The site on the neuroglobin-like protein of Branchiostoma posed a problem of mixed chemistry: a binder had to cover nonpolar side chains on several helices while accommodating the charged and polar groups among them. The starting design was a 69-residue minibinder with three helices. All structures and outcomes here were computed, and none was tested experimentally.

Target sequence: MGTIADGEGTELNGYGGEKEPGGGHGGPLTQEQVHGIKETWAILAQDPVERGVDLFMKIFEEDPDLKKLFYFADDGRELSREDQRMRSHGERVMEAVGGAVDSLGDLTAVVPVLTELGALHHKYGVQPSYFDTVGAALIYILETNLGDKLTPSIRQGWVLVYGIVGATMKKGMQQAMDHQNMAKTRP

Starting binder: MELARYWLRLLRRFIARTTDPRMRRLLRRIYDFVQEVKERGEEDRRGELFLEQQFTIVAAVASLSSQSQ

Co-folded model of the target and the binder:
């Protein structure tokens, strides 16, 4: 009697570590999410200049303080969507995101380099909240340009990937702040 | 040391190691822009590089990690 081992899942109690995890937790994304991120990005990338401008305009709308970081936005004048410096910069950002999307996979190797980059940015006036603003703006332009094609699962995939990037950068910034404070308290 | 100088050194290493022509073209384009920022003497315009750097790092490191597969 007593028969049914829960679908032979006894060997699966640890997330099936050896097997391909299916992209659940340790790999931050499912294969469906990876595919969806690539598909949704391909749509945005059809007009990278306009989408890059959309990104900057949304960032600055959400937090005008970020304008101080960008030469083309820090001159006291109303920023036009036609500003060639913003358009060029936005295109480069979109291309960089596309490169990240194309290479999407295990982010473990990225962590040390992003941590160091975060530490460096602390000294140059970047605030931790700026990463949250950027992430929200990215999601916003995806939502407004994709509608129902950005399913909840794919949206969650985008949130997770950028969340890891932002959190890692913020961790580096925090470590730099902690080291600076300790130096101030030493004789 | 300037942020732009640090970044250029890192980009040179990525460009030398990548075998993917599309990734190499992206990295060279970013390299040229950072060189322009450095030549303007505006190395403290760190926000101009803020967005590209995080995404470019992800792209380059993830690509290099998969190359040896």
């Amino acid at each position: 009697m007593g028969t049914i081992a829960d679908g032979e899942g006894t060997e699966l109690n640890g997330y099936g570590g050896e097997k391909e995890p299916g992209g659940g937790h340790g790999g931050p994304l499912t294969q469906e999410q990876v595919h969806g991120i690539k598909e949704t990005w391909a749509i945005l990338a059809q007009d990278p200049v306009e989408r890059g401008v959309d990104l900057f305009m949304k960032i600055f709308e959400e937090d005008p303080d970020l304008k101080k970081l960008f030469y083309f936005a820090d001159d006291g004048r109303e920023l036009s969507r036609e500003d060639q410096r913003m358009r060029s910069h936005g295109e480069r950002v979109m291309e960089a995101v596309g490169g990240a999307v194309d290479s999407l996979g295990d982010l473990t190797a990225v962590v040390p380099v992003l941590t160091e980059l975060g530490a460096l940015h602390h000294k140059y006036g970047v605030q931790p909240s700026y990463f949250d603003t950027v992430g929200a703006a990215l999601i916003y332009i995806l939502e407004t340009n994709l509608g129902d094609k950005l399913t909840p699962s794919i949206r969650q995939g985008w949130v997770l990937v950028y969340g890891i990037v932002g959190a890692t950068m913020k961790k580096g910034m925090q470590q730099a702040m902690d080291h600076q404070n300790m130096a101030k308290t030493r004789p | 040391m300037e942020l732009a100088r640090y970044w250029l050194r890192l980009l040179r290493r990525f460009i030398a190691r990548t075998t993917d022509p599309r990734m190499r073209r992206l990295l060279r384009r970013i390299y040229d822009f950072v060189q322009e920022v450095k030549e303007r003497g505006e190395e403290d315009r760190r926000g101009e590089l803020f967005l590209e750097q995080q995404f470019t790092i992800v792209a380059a490191v993830a690509s290099l990690s998969s190359q040896s597969q």

Each mutant was made from the best binder so far, called the parent sequence.

G47V added a side chain at binder Gly47, which lay in helix 3 and grazed target Leu69. Following this substitution, the target was predicted to be bound far worse than by the parent sequence. No reliable pose emerged, perhaps because a branched side chain had no room so near the target.

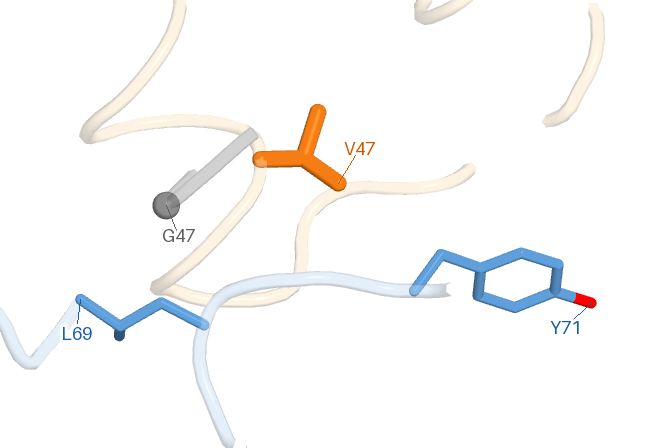
G47V laid onto the parent's pose near target Leu69 and Tyr71, with the old residue gray, the new one orange and target residues blue. These views use one predicted model apiece and draw its polar contacts as dashes; the description keeps to bonds found in a majority of the models.

L51Q replaced a helix 3 leucine nestled among target Phe56, Phe70, Val93 and Val134. The model indicated severely impaired binding. It could not place the mutant with confidence, probably reflecting the cost of burying a polar amide in a nonpolar pocket.

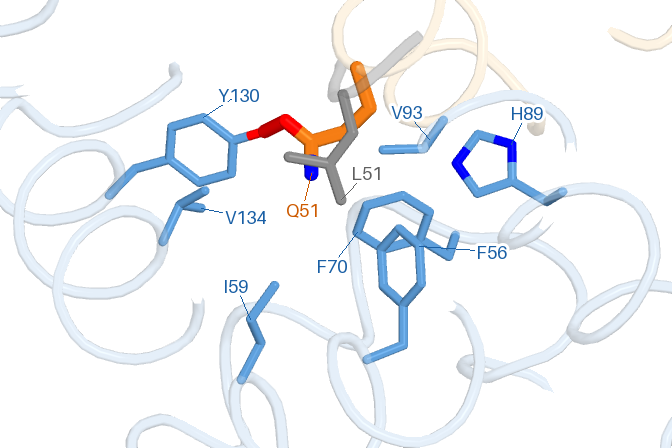
L51Q among target Phe56, Phe70, Val93 and Val134.

L26R changed a helix 2 leucine resting on target Glu95 and Ala96. Its predicted effect was to weaken binding. The arginine formed a salt bridge with Glu95, but binder Arg22 lost its own with target Asp102, and binder Glu52 lost a hydrogen bond to target His89. The new charge pair apparently did not repay those losses.

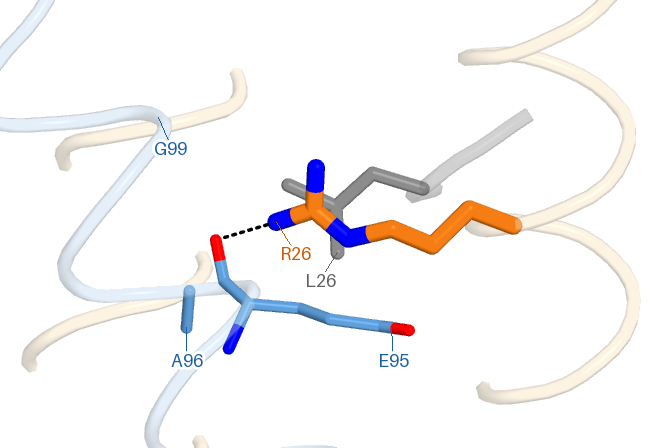
L26R beside target Glu95, Ala96 and Gly99.

L3Q, E48M and F50L came together. Binder Leu3, in helix 1, had touched target Leu120 and Tyr124. In helix 3, Glu48 had met target Phe70, Tyr71 and His89, and Phe50 a pocket including target His121, Val126 and Phe131. Afterwards, the target was expected to be held far less well. No dependable pose remained to show which substitution mattered.

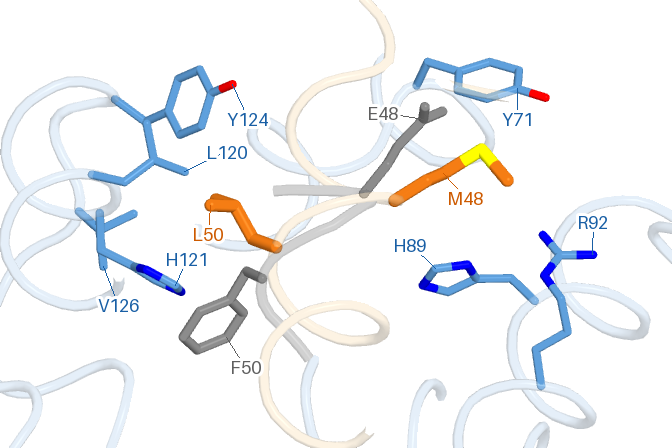
F50L and E48M with target Tyr71, His89, His121 and Val126.

I30Q altered a helix 2 isoleucine that had no lasting contact with the target. The model returned greatly improved binding, and this mutant became the parent sequence. The glutamine only brushed target Arg92 and Ala96. An amide may have suited this partly polar edge, but the contacts did not explain so large a gain.

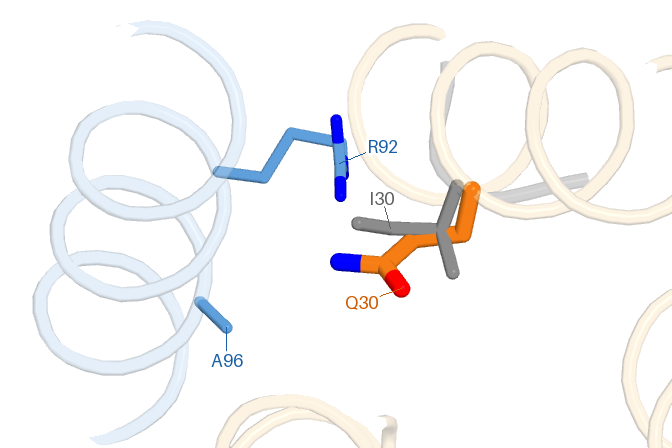
I30Q near target Arg92 and Ala96.

L3F, L26A and E48Y spanned all three helices. Binder Leu3 had touched target Leu120, His121 and Tyr124, Leu26 had met target Glu95, and Glu48 had contacted target Phe70 and His89 while hydrogen-bonding to the Tyr71 backbone. Together they sharply weakened predicted binding. Phe3 and Ala26 kept similar neighbours, whereas Tyr48 lay against Tyr71 without that hydrogen bond. Rearrangement there may have contributed, though no substitution was isolated.

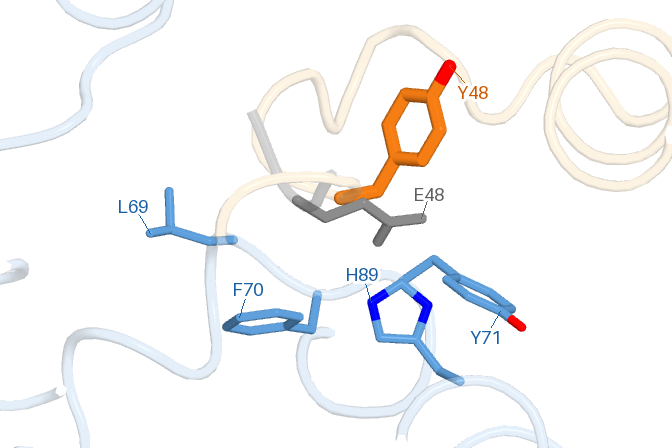
E48Y with target Leu69, Phe70, Tyr71 and His89.

F50Y added a hydroxyl to a binder ring surrounded by target Leu66, Leu69, Phe70, His121, Val126, Phe131 and Val134. Following it, modelled binding was worse than that of the parent sequence. The tyrosine touched only target His121, Tyr124 and Val126, suggesting that the hydroxyl kept the ring out of the most nonpolar part of the pocket.

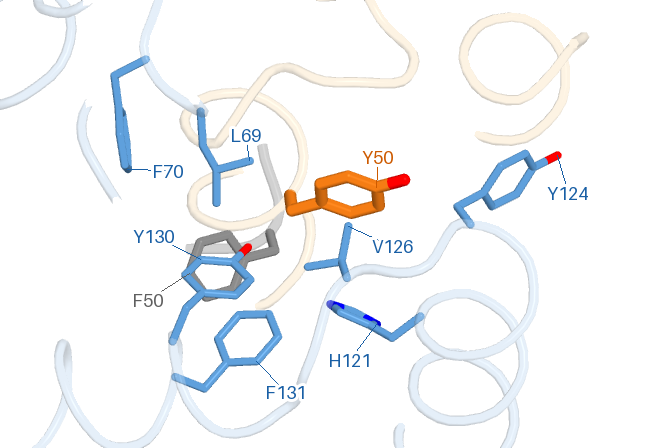
F50Y among target Phe70, His121, Tyr124, Val126 and Phe131.

E2D shortened a helix 1 glutamate paired with target Lys123. Computed binding was essentially unaltered, and the parent sequence was retained. The aspartate lost the salt bridge and skimmed target Tyr124. Either that bridge was worth little, or a new one between binder Arg29 and target Glu91 compensated.

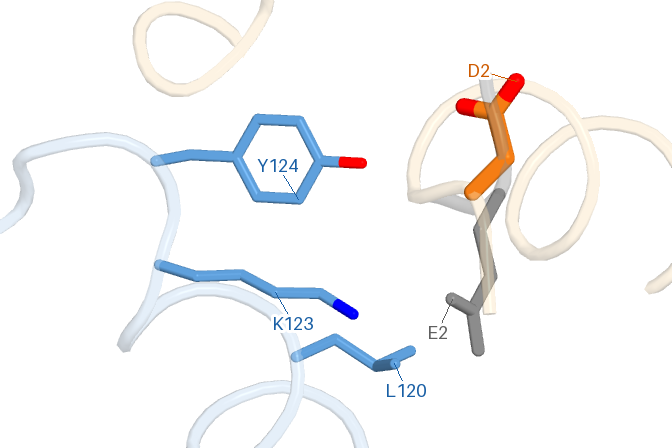
E2D near target Leu120, Lys123 and Tyr124.

M1D, R45G and V61A were combined. Binder Met1 and Arg45 had lightly touched target Tyr124, while Val61, late in helix 3, had rested on target Ala109 and Val110. Their effect was to weaken predicted binding greatly. Asp1 still grazed Tyr124, Gly45 had no stable partner, and Ala61 reached only Val110. Both reduced nonpolar contact and a helix-loosening glycine were plausible causes.

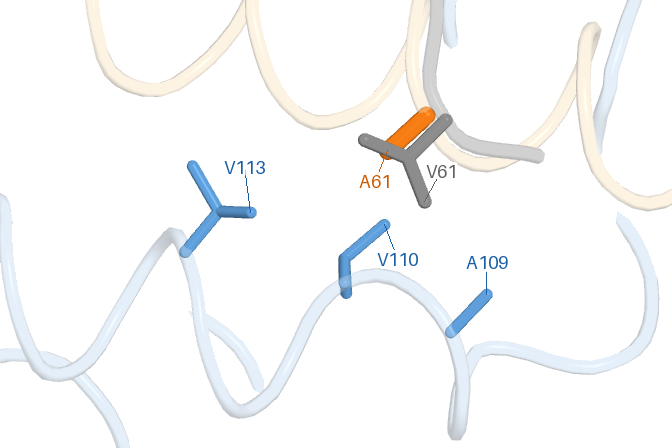
V61A beside target Ala109, Val110 and Val113.

M23E, L49Y and E52Y came next. Binder Met23 had skimmed target Gly99 and Ser103, and Leu49 target His89. Binder Glu52 had hydrogen-bonded to His89, paired with target Arg92 and touched target Val93. The calculation gave heavily impaired binding, with no trustworthy pose. Losing the carboxylate's polar partners was a likely factor, but could not be separated from the other changes.

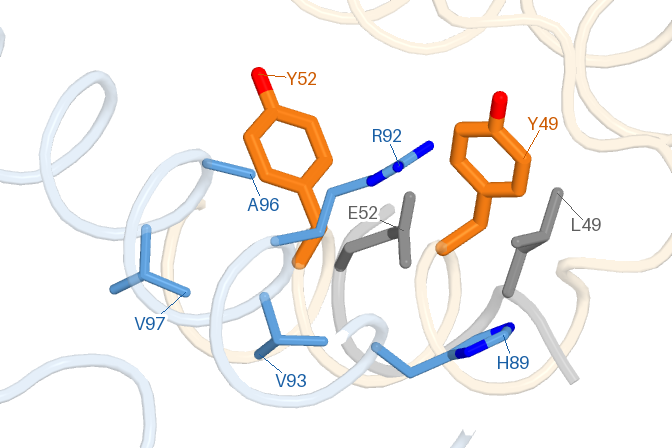
E52Y and L49Y with target His89, Arg92 and Val93.

R29E, F33Y and E48R changed binder Arg29, paired with target Glu95, Phe33, lying on target Arg92, and Glu48, bonded to the target Tyr71 backbone. The set markedly weakened modelled binding. Glu29 now faced the like-charged Glu95, Tyr33 hydrogen-bonded to target His89, and Arg48 touched Tyr71 without the backbone bond. The charge reversals may have outweighed the added hydrogen bond.

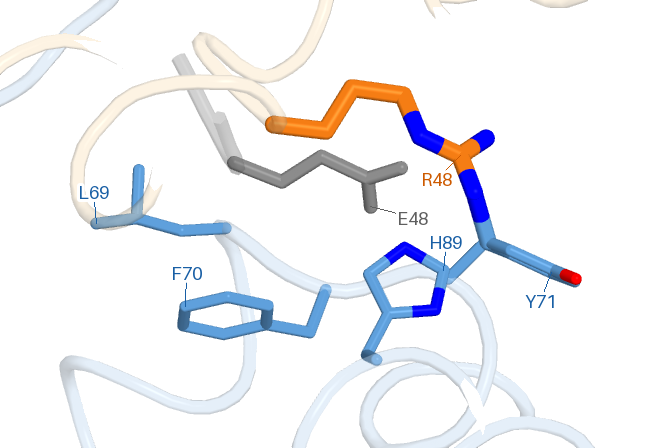
E48R near target Leu69, Phe70, Tyr71 and His89.

L3A, R45T and I57P involved binder Leu3, against target Leu120, His121 and Tyr124, Arg45, just reaching Tyr124, and Ile57, against target Val113, Leu114 and Leu117. With these in place, the target was predicted to be bound less well. Ala3 lost His121, Thr45 had no persistent contact, and Pro57 lost Leu117. Proline lacks a backbone hydrogen-bond donor and may also have strained helix 3.

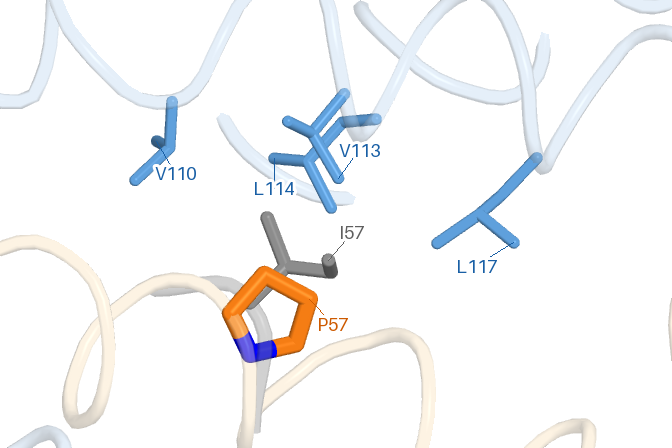
I57P beside target Val113, Leu114 and Leu117.

F55R replaced a helix 3 ring lying on target Ala96, Val97 and Tyr162. The model reported drastically impaired binding and no convincing pose. This largely nonpolar patch probably could not compensate a charged side chain for the water it had to shed.

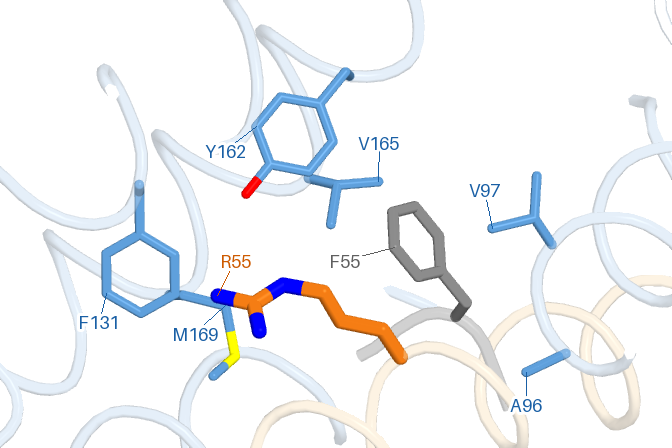
F55R laid onto the parent's pose near target Ala96, Val97 and Tyr162.

D44K reversed a charge early in helix 3, where the aspartate had glanced off target Tyr124. It strengthened predicted binding and joined I30Q in the parent sequence. The lysine formed a salt bridge with target Asp74 and lay against target Tyr71, with a hydrogen bond between their backbones. Charge complementarity plausibly drew this end of the helix toward Tyr71.

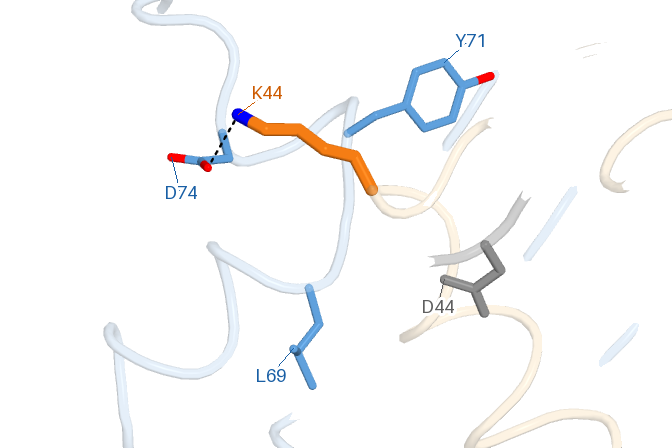
D44K with target Leu69, Tyr71 and Asp74, the old binder laid onto the new pose.

L26F enlarged the binder leucine that touched target Glu95. Following the substitution, expected binding was much poorer than that of the parent sequence. The ring reached target Ala96 as well, while binder Phe55 and Ile57 lost target Val93 and Leu117, respectively. Its bulk may have shifted helix 3, although these modest changes hardly explained the size of the drop.

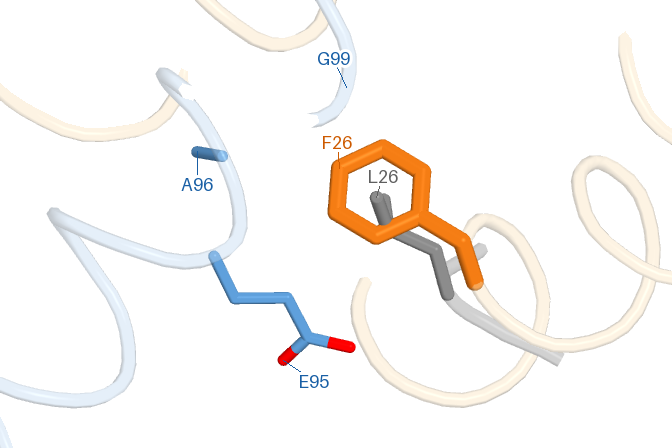
L26F beside target Glu95, Ala96 and Gly99.

E42P, R45H and L51F all fell in helix 3. Binder Glu42 had no regular partner, Arg45 lay on target Tyr71 near the like-charged target Arg92, and Leu51 touched target Phe56, Phe70 and Val134. The model showed improved binding, and all three were carried forward. Pro42 stayed off the target, His45 kept Tyr71 without the charge conflict, and Phe51 added target Ile59 and His89. Fuller packing and reduced repulsion could each have helped.

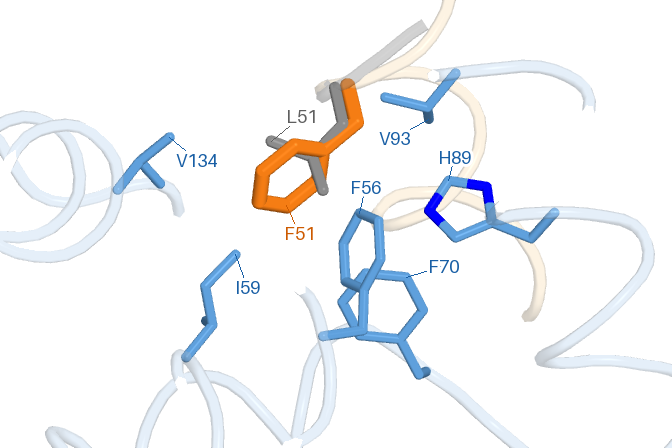
L51F among target Phe56, Ile59, Phe70, His89 and Val134.

F51Y put a hydroxyl on that new ring, which had contacted target Phe56, Ile59, Phe70, His89 and Val134. Its computed effect was to weaken binding greatly, and it was not kept. The tyrosine stayed in the pocket, trading His89 for target Val93 and Tyr130, but showed no hydrogen bond to the target. As with glutamine here, burial of an unsatisfied polar group was the likely cost.

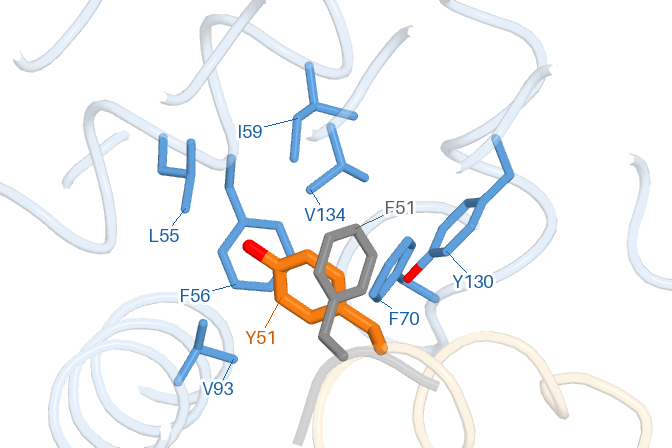
F51Y among target Phe56, Ile59, Phe70, Val93, Tyr130 and Val134.

The best design carried I30Q, E42P, D44K, R45H and L51F. It had a confidently modelled interface and was predicted to bind far better than the starting binder.

Final binder: MELARYWLRLLRRFIARTTDPRMRRLLRRQYDFVQEVKERGPEKHRGELFFEQQFTIVAAVASLSSQSQ

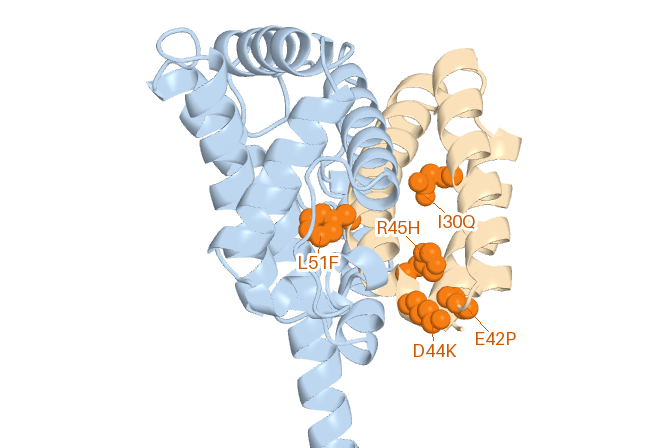
The final complex, with the target pale blue, the binder pale orange and side chains that differ from the start as orange spheres.

The predictions favored an interface carried by binder helix 3, with phenylalanines at 50, 51 and 55 in the target's nonpolar pockets and a small residue, glycine, at 47 beside target Leu69. Aliphatic Ile57 and Val61 extended that binder face, while acidic Glu48 and Glu52 met target His89 and Arg92. These four, like Leu3 on helix 1, were changed only in combinations, so their individual importance remained uncertain.

Around this core, the predictions preferred leucine at binder position 26, glutamine at 30 and lysine at 44, with Arg29 facing target Glu91 and Glu95. They disfavored a hydroxyl at 50, a hydroxyl or amide at 51, a positive charge at 55, and added bulk at 26 or 47.